Biochemist: Which surface of YbeY, the Bacillus subtilis endoribonuclease, does this minibinder cover?

Target: MSLLIDIVDETGSVSEEMLKEVENLLQFAAEREGVQDQAEVSVTIVSNDDIHQINKEYRGKDAPTDVISFALEEEGEGEIEIVGAEMPPVLGDIIISADRTREQAEEYNHSFKRELGFLAVHGFLHLLGYDHMTKEEEEEMFTKQKELLDAYGLKRS

Starting binder: EKKYKATLEKAFEFGGTILEYYRIEFNSEDLKDNILDEEEREELFEAVEELKEEAEAETGLKVSSIAIYRLYAKRNDDGSLSFYAKLRFRLRR

A model of the two together, with the target as the first chain:
């Protein structure tokens, strides 16, 4: 019991079993990345129209996207940490487009489950501070995502 | 007179869900340094509950989860400390 995950499907198109698989995958990823016990993350699955609007408002990009992460543990200038109120970190929120997941699953010849898992891990790694601003960072992150998915599959079989 | 000021920093609405992100600033003069005592903790939870009720009344939705994701203080120009909390509500039918 290491990660607190709040997961919701707003589209009604993802089964409860699939949502549980995503939850289990993120638990596995958190354990391998050494995430603090009781750290919290939320995942919301939405339509292309919804994520398009969020992408426009949050990132200034007037286009749909596959996943958006809202990192919540950012220290501001001049902020003084409160002592004696130890709280596990709240990593942030992950928003995933079910529509883009289906499109990308078909495009890459992946199952919907594998693509959804890939996007969930992608968003999660961003909340942990992974970045892909350079080609090297992009390759490192992609490799990490693939390793987590492969390792999770091996442990289940 | 409220003991806090709440600012809605951002909100996203999609499907039947609203995510609301607040910053709460407390006007506590009992915060001697960056240590939170029991009275201040009670004030925090009371403020969160009041804000939750207001959000539910305004949206017609229920708060299904609350995350208090940042607690911090800032030194004011006069040397006193202001206490802040950041939180996120998820509201759904």
């Amino acid at each position: 019991m290491s990660l607190l995950i709040d997961i919701v499907d707003e589209t009604g198109s993802v089964s409860e079993e699939m949502l549980k698989e995503v939850e289990n995958l993120l638990q596995f990823a958190a354990e391998r990345e050494g995430v603090q016990d009781q750290a919290e993350v939320s995942v919301t699955i939405v339509s292309n129209d919804d994520i398009h609007q969020i992408n426009k408002e949050y990132r200034g990009k007037d286009a749909p996207t596959d996943v958006i992460s809202f990192a919540l543990e950012e220290e501001g200038e001049g902020e003084i940490e409160i002592v004696g109120a130890e709280m596990p970190p709240v990593l942030g929120d992950i928003i995933i487009s079910a529509d883009r997941t289906r499109e990308q699953a078909e495009e890459y010849n992946h199952s919907f489950k594998r693509e959804l898992g890939f996007l969930a891990v992608h968003g999660f790694l961003h909340l942990l501070g992974y970045d892909h601003m350079t080609k090297e960072e992009e390759e490192e992150m992609f490799t990490k995502q693939k390793e987590l998915l492969d390792a999770y599959g091996l442990k289940r079989s | 007179e409220k003991k806090y000021k709440a600012t809605l920093e951002k909100a996203f609405e999609f499907g039947g869900t609203i995510l609301e992100y607040y910053r709460i600033e407390f006007n506590s003069e009992d915060l001697k340094d960056n240590i939170l005592d029991e009275e201040e903790r009670e004030e925090l939870f009371e403020a969160v509950e009041e804000l939750k009720e207001e959000a539910e009344a305004e949206t017609g939705l229920k708060v299904s989860s609350i995350a208090i994701y940042r607690l911090y203080a800032k030194r004011n120009d006069d040397g006193s400390l202001s206490f802040y909390a950041k939180l996120r509500f998820r509201l759904r039918r």

Structural biologist: A sheet with acidic and hydrophobic patches, a neighbouring helix and a long loop. Every structure and binding effect here is computed, not measured. Each trial mutates the template, meaning the best binder so far.

Biochemist: L81, in the binder's fourth strand, grazes target I80. What do you expect L81G to do to binding?

Structural biologist: Probably strengthen it, so this becomes the template. Glycine makes no steady contact, but binder L71 gains a backbone hydrogen bond with target I82, and binder A73 packs there too. The target's loop may settle differently.

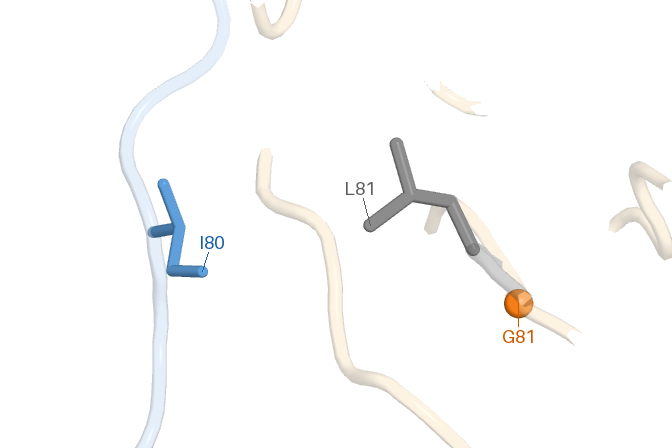
L81G beside target I80, with the old side chain gray, the new one orange and target residues blue. Dashes in these pictures mark polar contacts in a single prediction; the discussion ignores those that don't recur across predictions.

Biochemist: R90, on the same strand, forms salt bridges with target D6, E40 and D93. Does R90I hold the target more firmly?

Structural biologist: No, about as firmly in the prediction, so the template stays. Isoleucine only brushes target D6, S42 and D93, suggesting those bridges are dispensable.

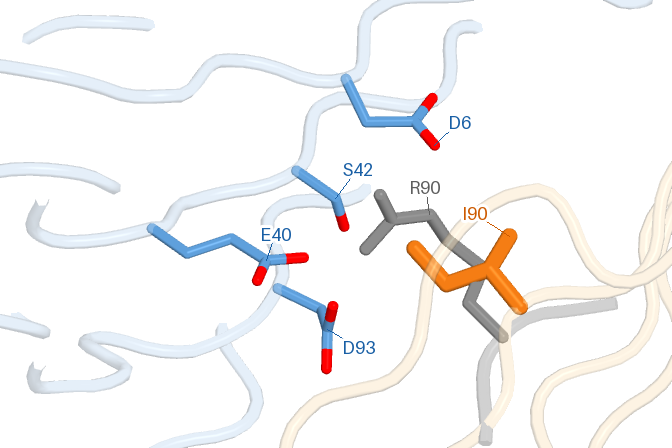
R90I with target D6, E40, S42 and D93.

Biochemist: First-strand F14 rests on target T44, V46, I54 and I95, second-strand L19 on target F70 and D93, and fourth-strand R88 pairs with that D93. Should F14D/L19R/R88K increase affinity?

Structural biologist: No, a large decrease is expected, and no reliable pose emerges. Burying charges on a hydrophobic patch could be costly, but the mutations can't be separated.

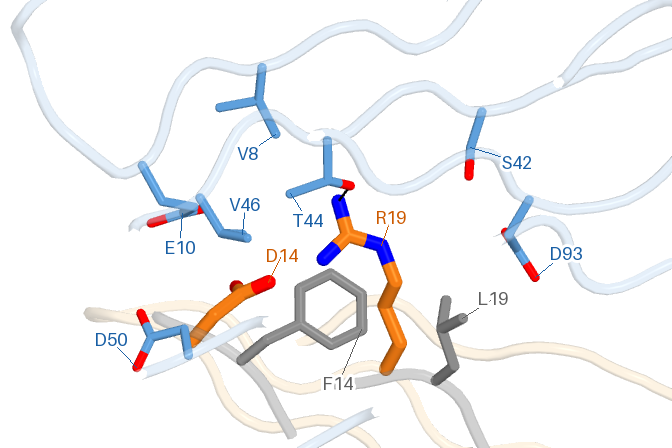
F14D and L19R near target T44, V46 and D93.

Biochemist: In binder loops, G16 and N34 make backbone hydrogen bonds to target E10 and V83, respectively. Third-strand K74 skims target E77, G78 and E79. Is binding preserved in G16D/N34D/K74T?

Structural biologist: No, it's predicted to be reduced, although both bonds survive. Adding acids and removing a lysine may be unfavorable against such an acidic surface.

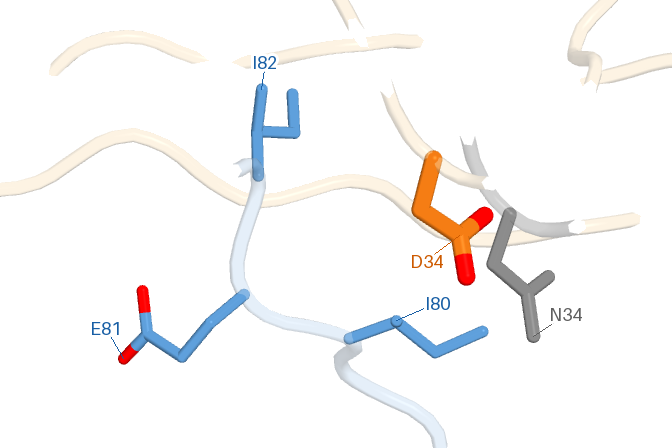
N34D beside target I80, E81 and I82.

Biochemist: Third-strand I68 leans on target M87. Is I68P likely to hurt the interaction?

Structural biologist: Yes, it likely does. Proline still meets M87, but binder R41 and R70 lose contacts with the target's loop. Lacking a backbone NH, proline may shift the strand in this template.

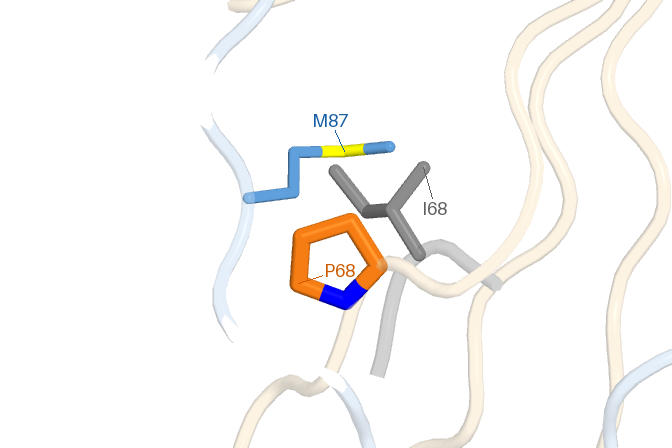
I68P against target M87.

Biochemist: F14 covers the target's hydrophobic patch, and R90 reaches its acids. Does F14M/R90I leave binding intact?

Structural biologist: Yes, and predicted binding improves, so both carry forward. M14 touches the same residues, I90 packs against target D6, and binder F12 gains target I54. Since R90I alone was neutral, flexible methionine may fit the patch better, though it isn't tested alone.

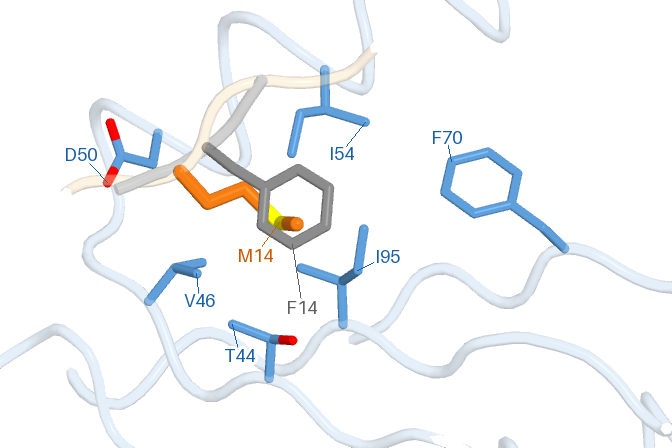
F14M among target T44, V46, I54 and I95.

Biochemist: Binder R88 now bridges target E40 and D93. What should R88M do?

Structural biologist: Probably weaken binding greatly. Methionine hardly reaches D93, and both salt bridges vanish. Those acids seem to need a positive partner, perhaps especially with binder R90 gone.

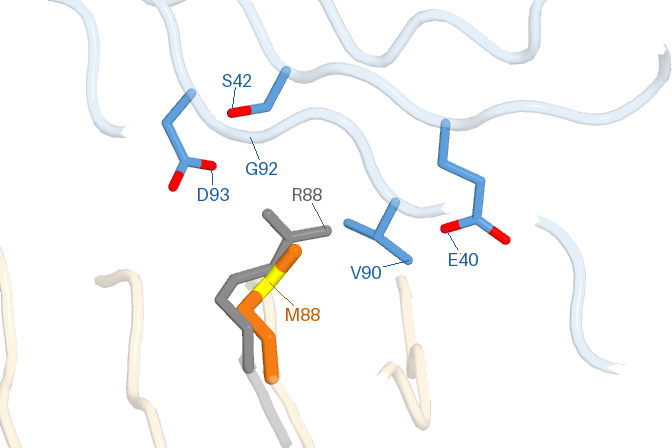
R88M near target E40 and D93.

Biochemist: First-strand K10 and A11 graze target Y58 and E57, respectively. Third-strand S65 hydrogen-bonds to target E40, and Y72 lies against target E79. Does K10M/A11S/S65R/Y72F grip more firmly?

Structural biologist: Yes, more firmly in the model, making it the template. M10 packs against target Y58, R65 forms a salt bridge with target E40, F72 keeps its predecessor's contact, and S11 has no steady partner. The added packing and charge pairing could both help, but neither is isolated.

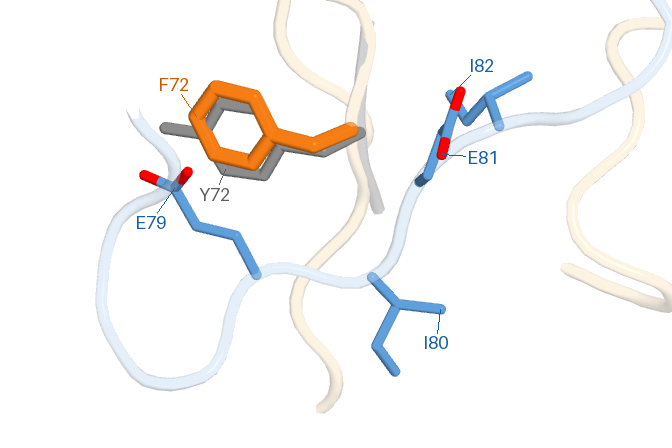
Y72F beside target E79, I80, E81 and I82.

Biochemist: Binder G16 bonds to target E10 through its backbone. Is G16N expected to raise affinity?

Structural biologist: No change is expected, and the template stays. The bond persists, presumably because it needs no particular side chain.

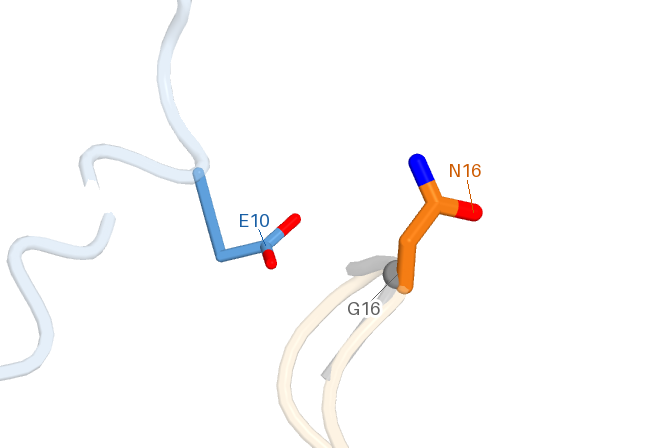
G16N beside target E10.

Biochemist: I68 still touches target M87, while fourth-strand Y84 has no steady partner. Is binding preserved with I68P/Y84F?

Structural biologist: Yes, essentially preserved in the prediction, and the template stands. P68 only brushes target M87 and V90, and F84 makes no lasting contact. The contacts don't explain why proline is tolerated now; the newer template or Y84F might compensate.

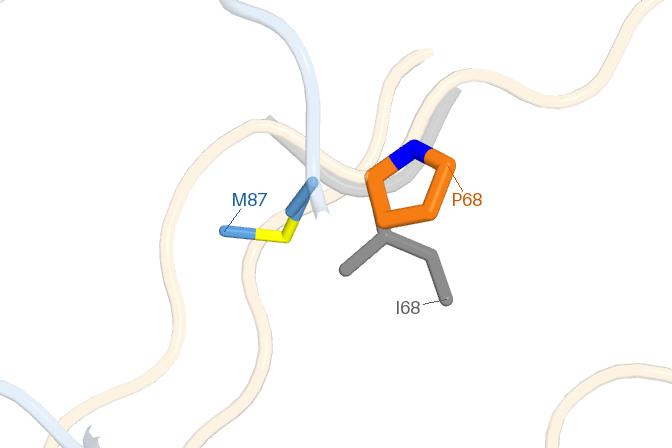
I68P near target M87.

Biochemist: Second-strand Y21 packs against target L72 and hydrogen-bonds to target D93. R41, in the binder's helix, skims target G84 and A85, and I90 touches target D6. Is Y21Q/R41H/I90M likely to hurt?

Structural biologist: Yes, it likely hurts badly, with no trustworthy pose to inspect. Losing tyrosine's combined packing and hydrogen bonding is a plausible cause, but the other mutations could contribute.

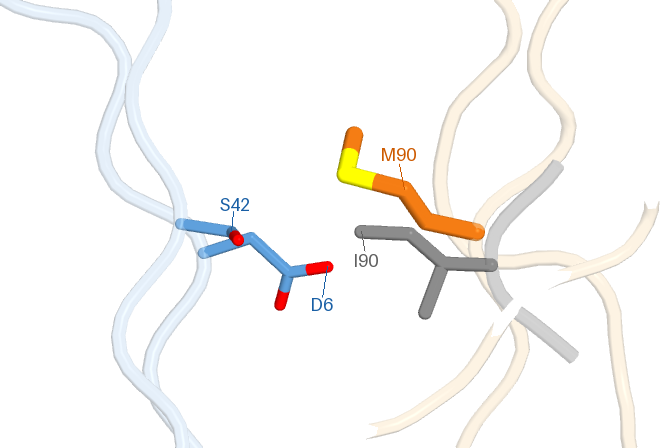
I90M near target D6 and S42.

Biochemist: G16 has its backbone bond to target E10, while binder G81 and loop residue L31 lack steady contacts. Does G16N/L31I/G81L leave binding intact?

Structural biologist: Yes, and it's predicted to improve it, so all carry forward. N16 keeps the bond, I31 stays uninvolved and L81 grazes target I80. Binder N34 gains a hydrogen bond to target E81's backbone, while binder L71 loses its bond with target I82. This undoes the earlier helpful L81G, so context may matter; the contacts don't settle why.

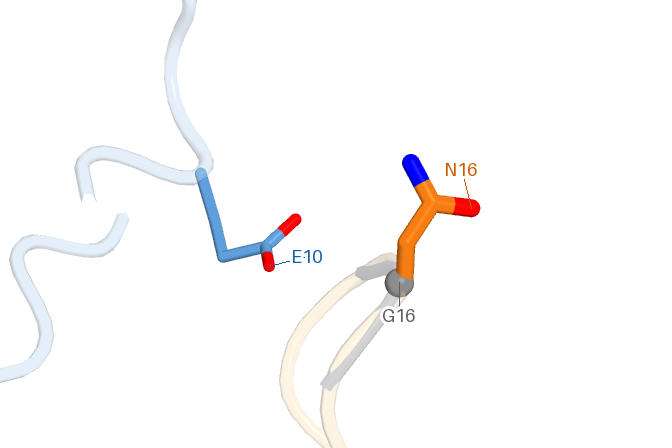
G16N next to target E10.

Biochemist: Binder Y69, in the third strand, touches target L72 and V90. Binder L71 and F83 meet target I82, and R88 pairs with target E40 and D93. What do you expect from Y69W/L71F/F83I/R88G?

Structural biologist: Probably much weaker binding. W69 meets target L72 and G92, and F71 and I83 still contact target I82, but G88 touches nothing steadily. Losing the salt bridges fits the R88M result, although the larger rings may also interfere.

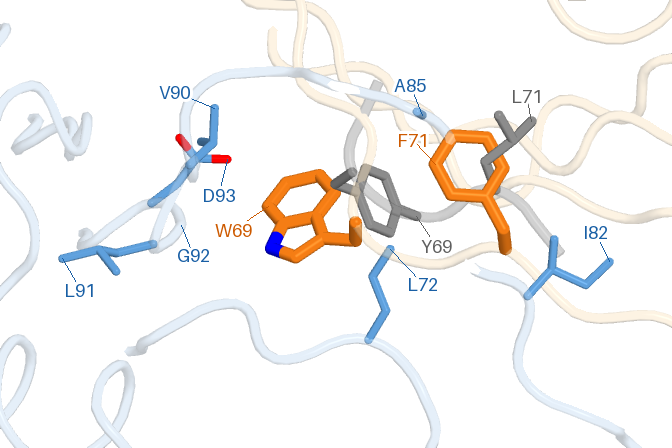
L71F and Y69W near target L72, I82, A85, V90 and G92.

Biochemist: F45, in the binder's helix, has no steady target contact. Does F45A bind more firmly?

Structural biologist: No, about as firmly, by prediction, so it isn't adopted. Alanine makes no contact either, as expected away from the interface.

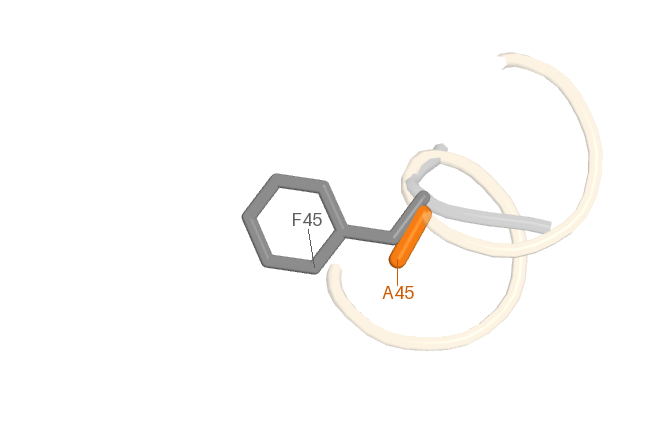
F45A, with no target residue close enough to draw.

Biochemist: Binder loop residue D37 has no steady partner, and K74 rests on target G78. Should D37V/K74R increase affinity?

Structural biologist: No change is expected, so the template remains. V37 stays uninvolved, while R74 adds a hydrogen bond to target E77's backbone, perhaps too exposed to water to matter.

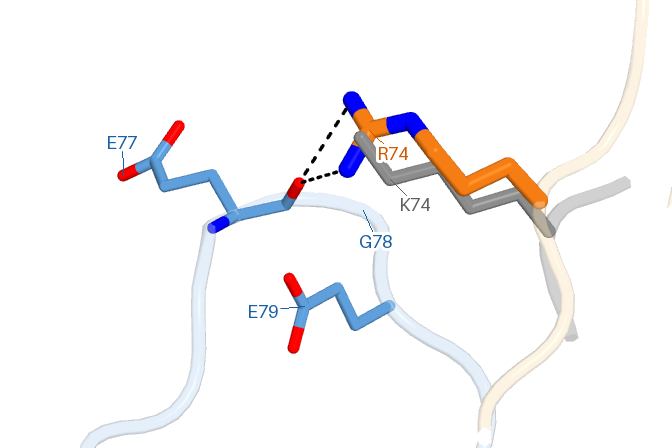
K74R with target E77, G78 and E79.

Biochemist: Which design is best overall?

Structural biologist: The one carrying K10M/A11S/F14M/G16N/L31I/S65R/Y72F/R90I, with L81 restored. It is predicted to bind far better than the start, with a confidently modelled interface.

Final binder: EKKYKATLEMSFEMGNTILEYYRIEFNSEDIKDNILDEEEREELFEAVEELKEEAEAETGLKVSRIAIYRLFAKRNDDGSLSFYAKLRFILRR

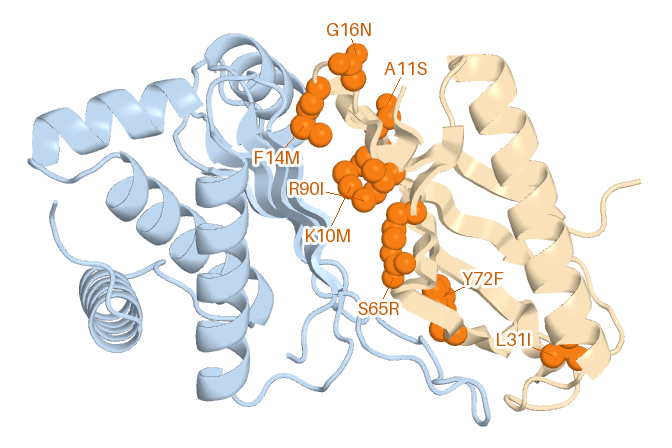
The final complex, with the target pale blue, the binder pale orange and side chains that differ from the start as orange spheres.

Biochemist: What does this target want from a binder?

Structural biologist: The predictions favor a positive charge between target E40 and D93, supplied by binder R88, whose replacement has the clearest individual cost. Binder R65 also pairs with E40, whereas position 90 can do without arginine.

They favor hydrophobic side chains at binder 10, 12 and 14, covering target Y58, I54, V46 and I95, with methionine apparently suiting 14. The best design also keeps binder Y21 against target L72 and D93, and holds the target's loop through backbone bonds from binder N34, L36 and A73, though these aren't tested individually.

The predictions argue against removing R88 and, more tentatively, against charges on the hydrophobic patch, extra acids near the target's own, and proline at binder 68.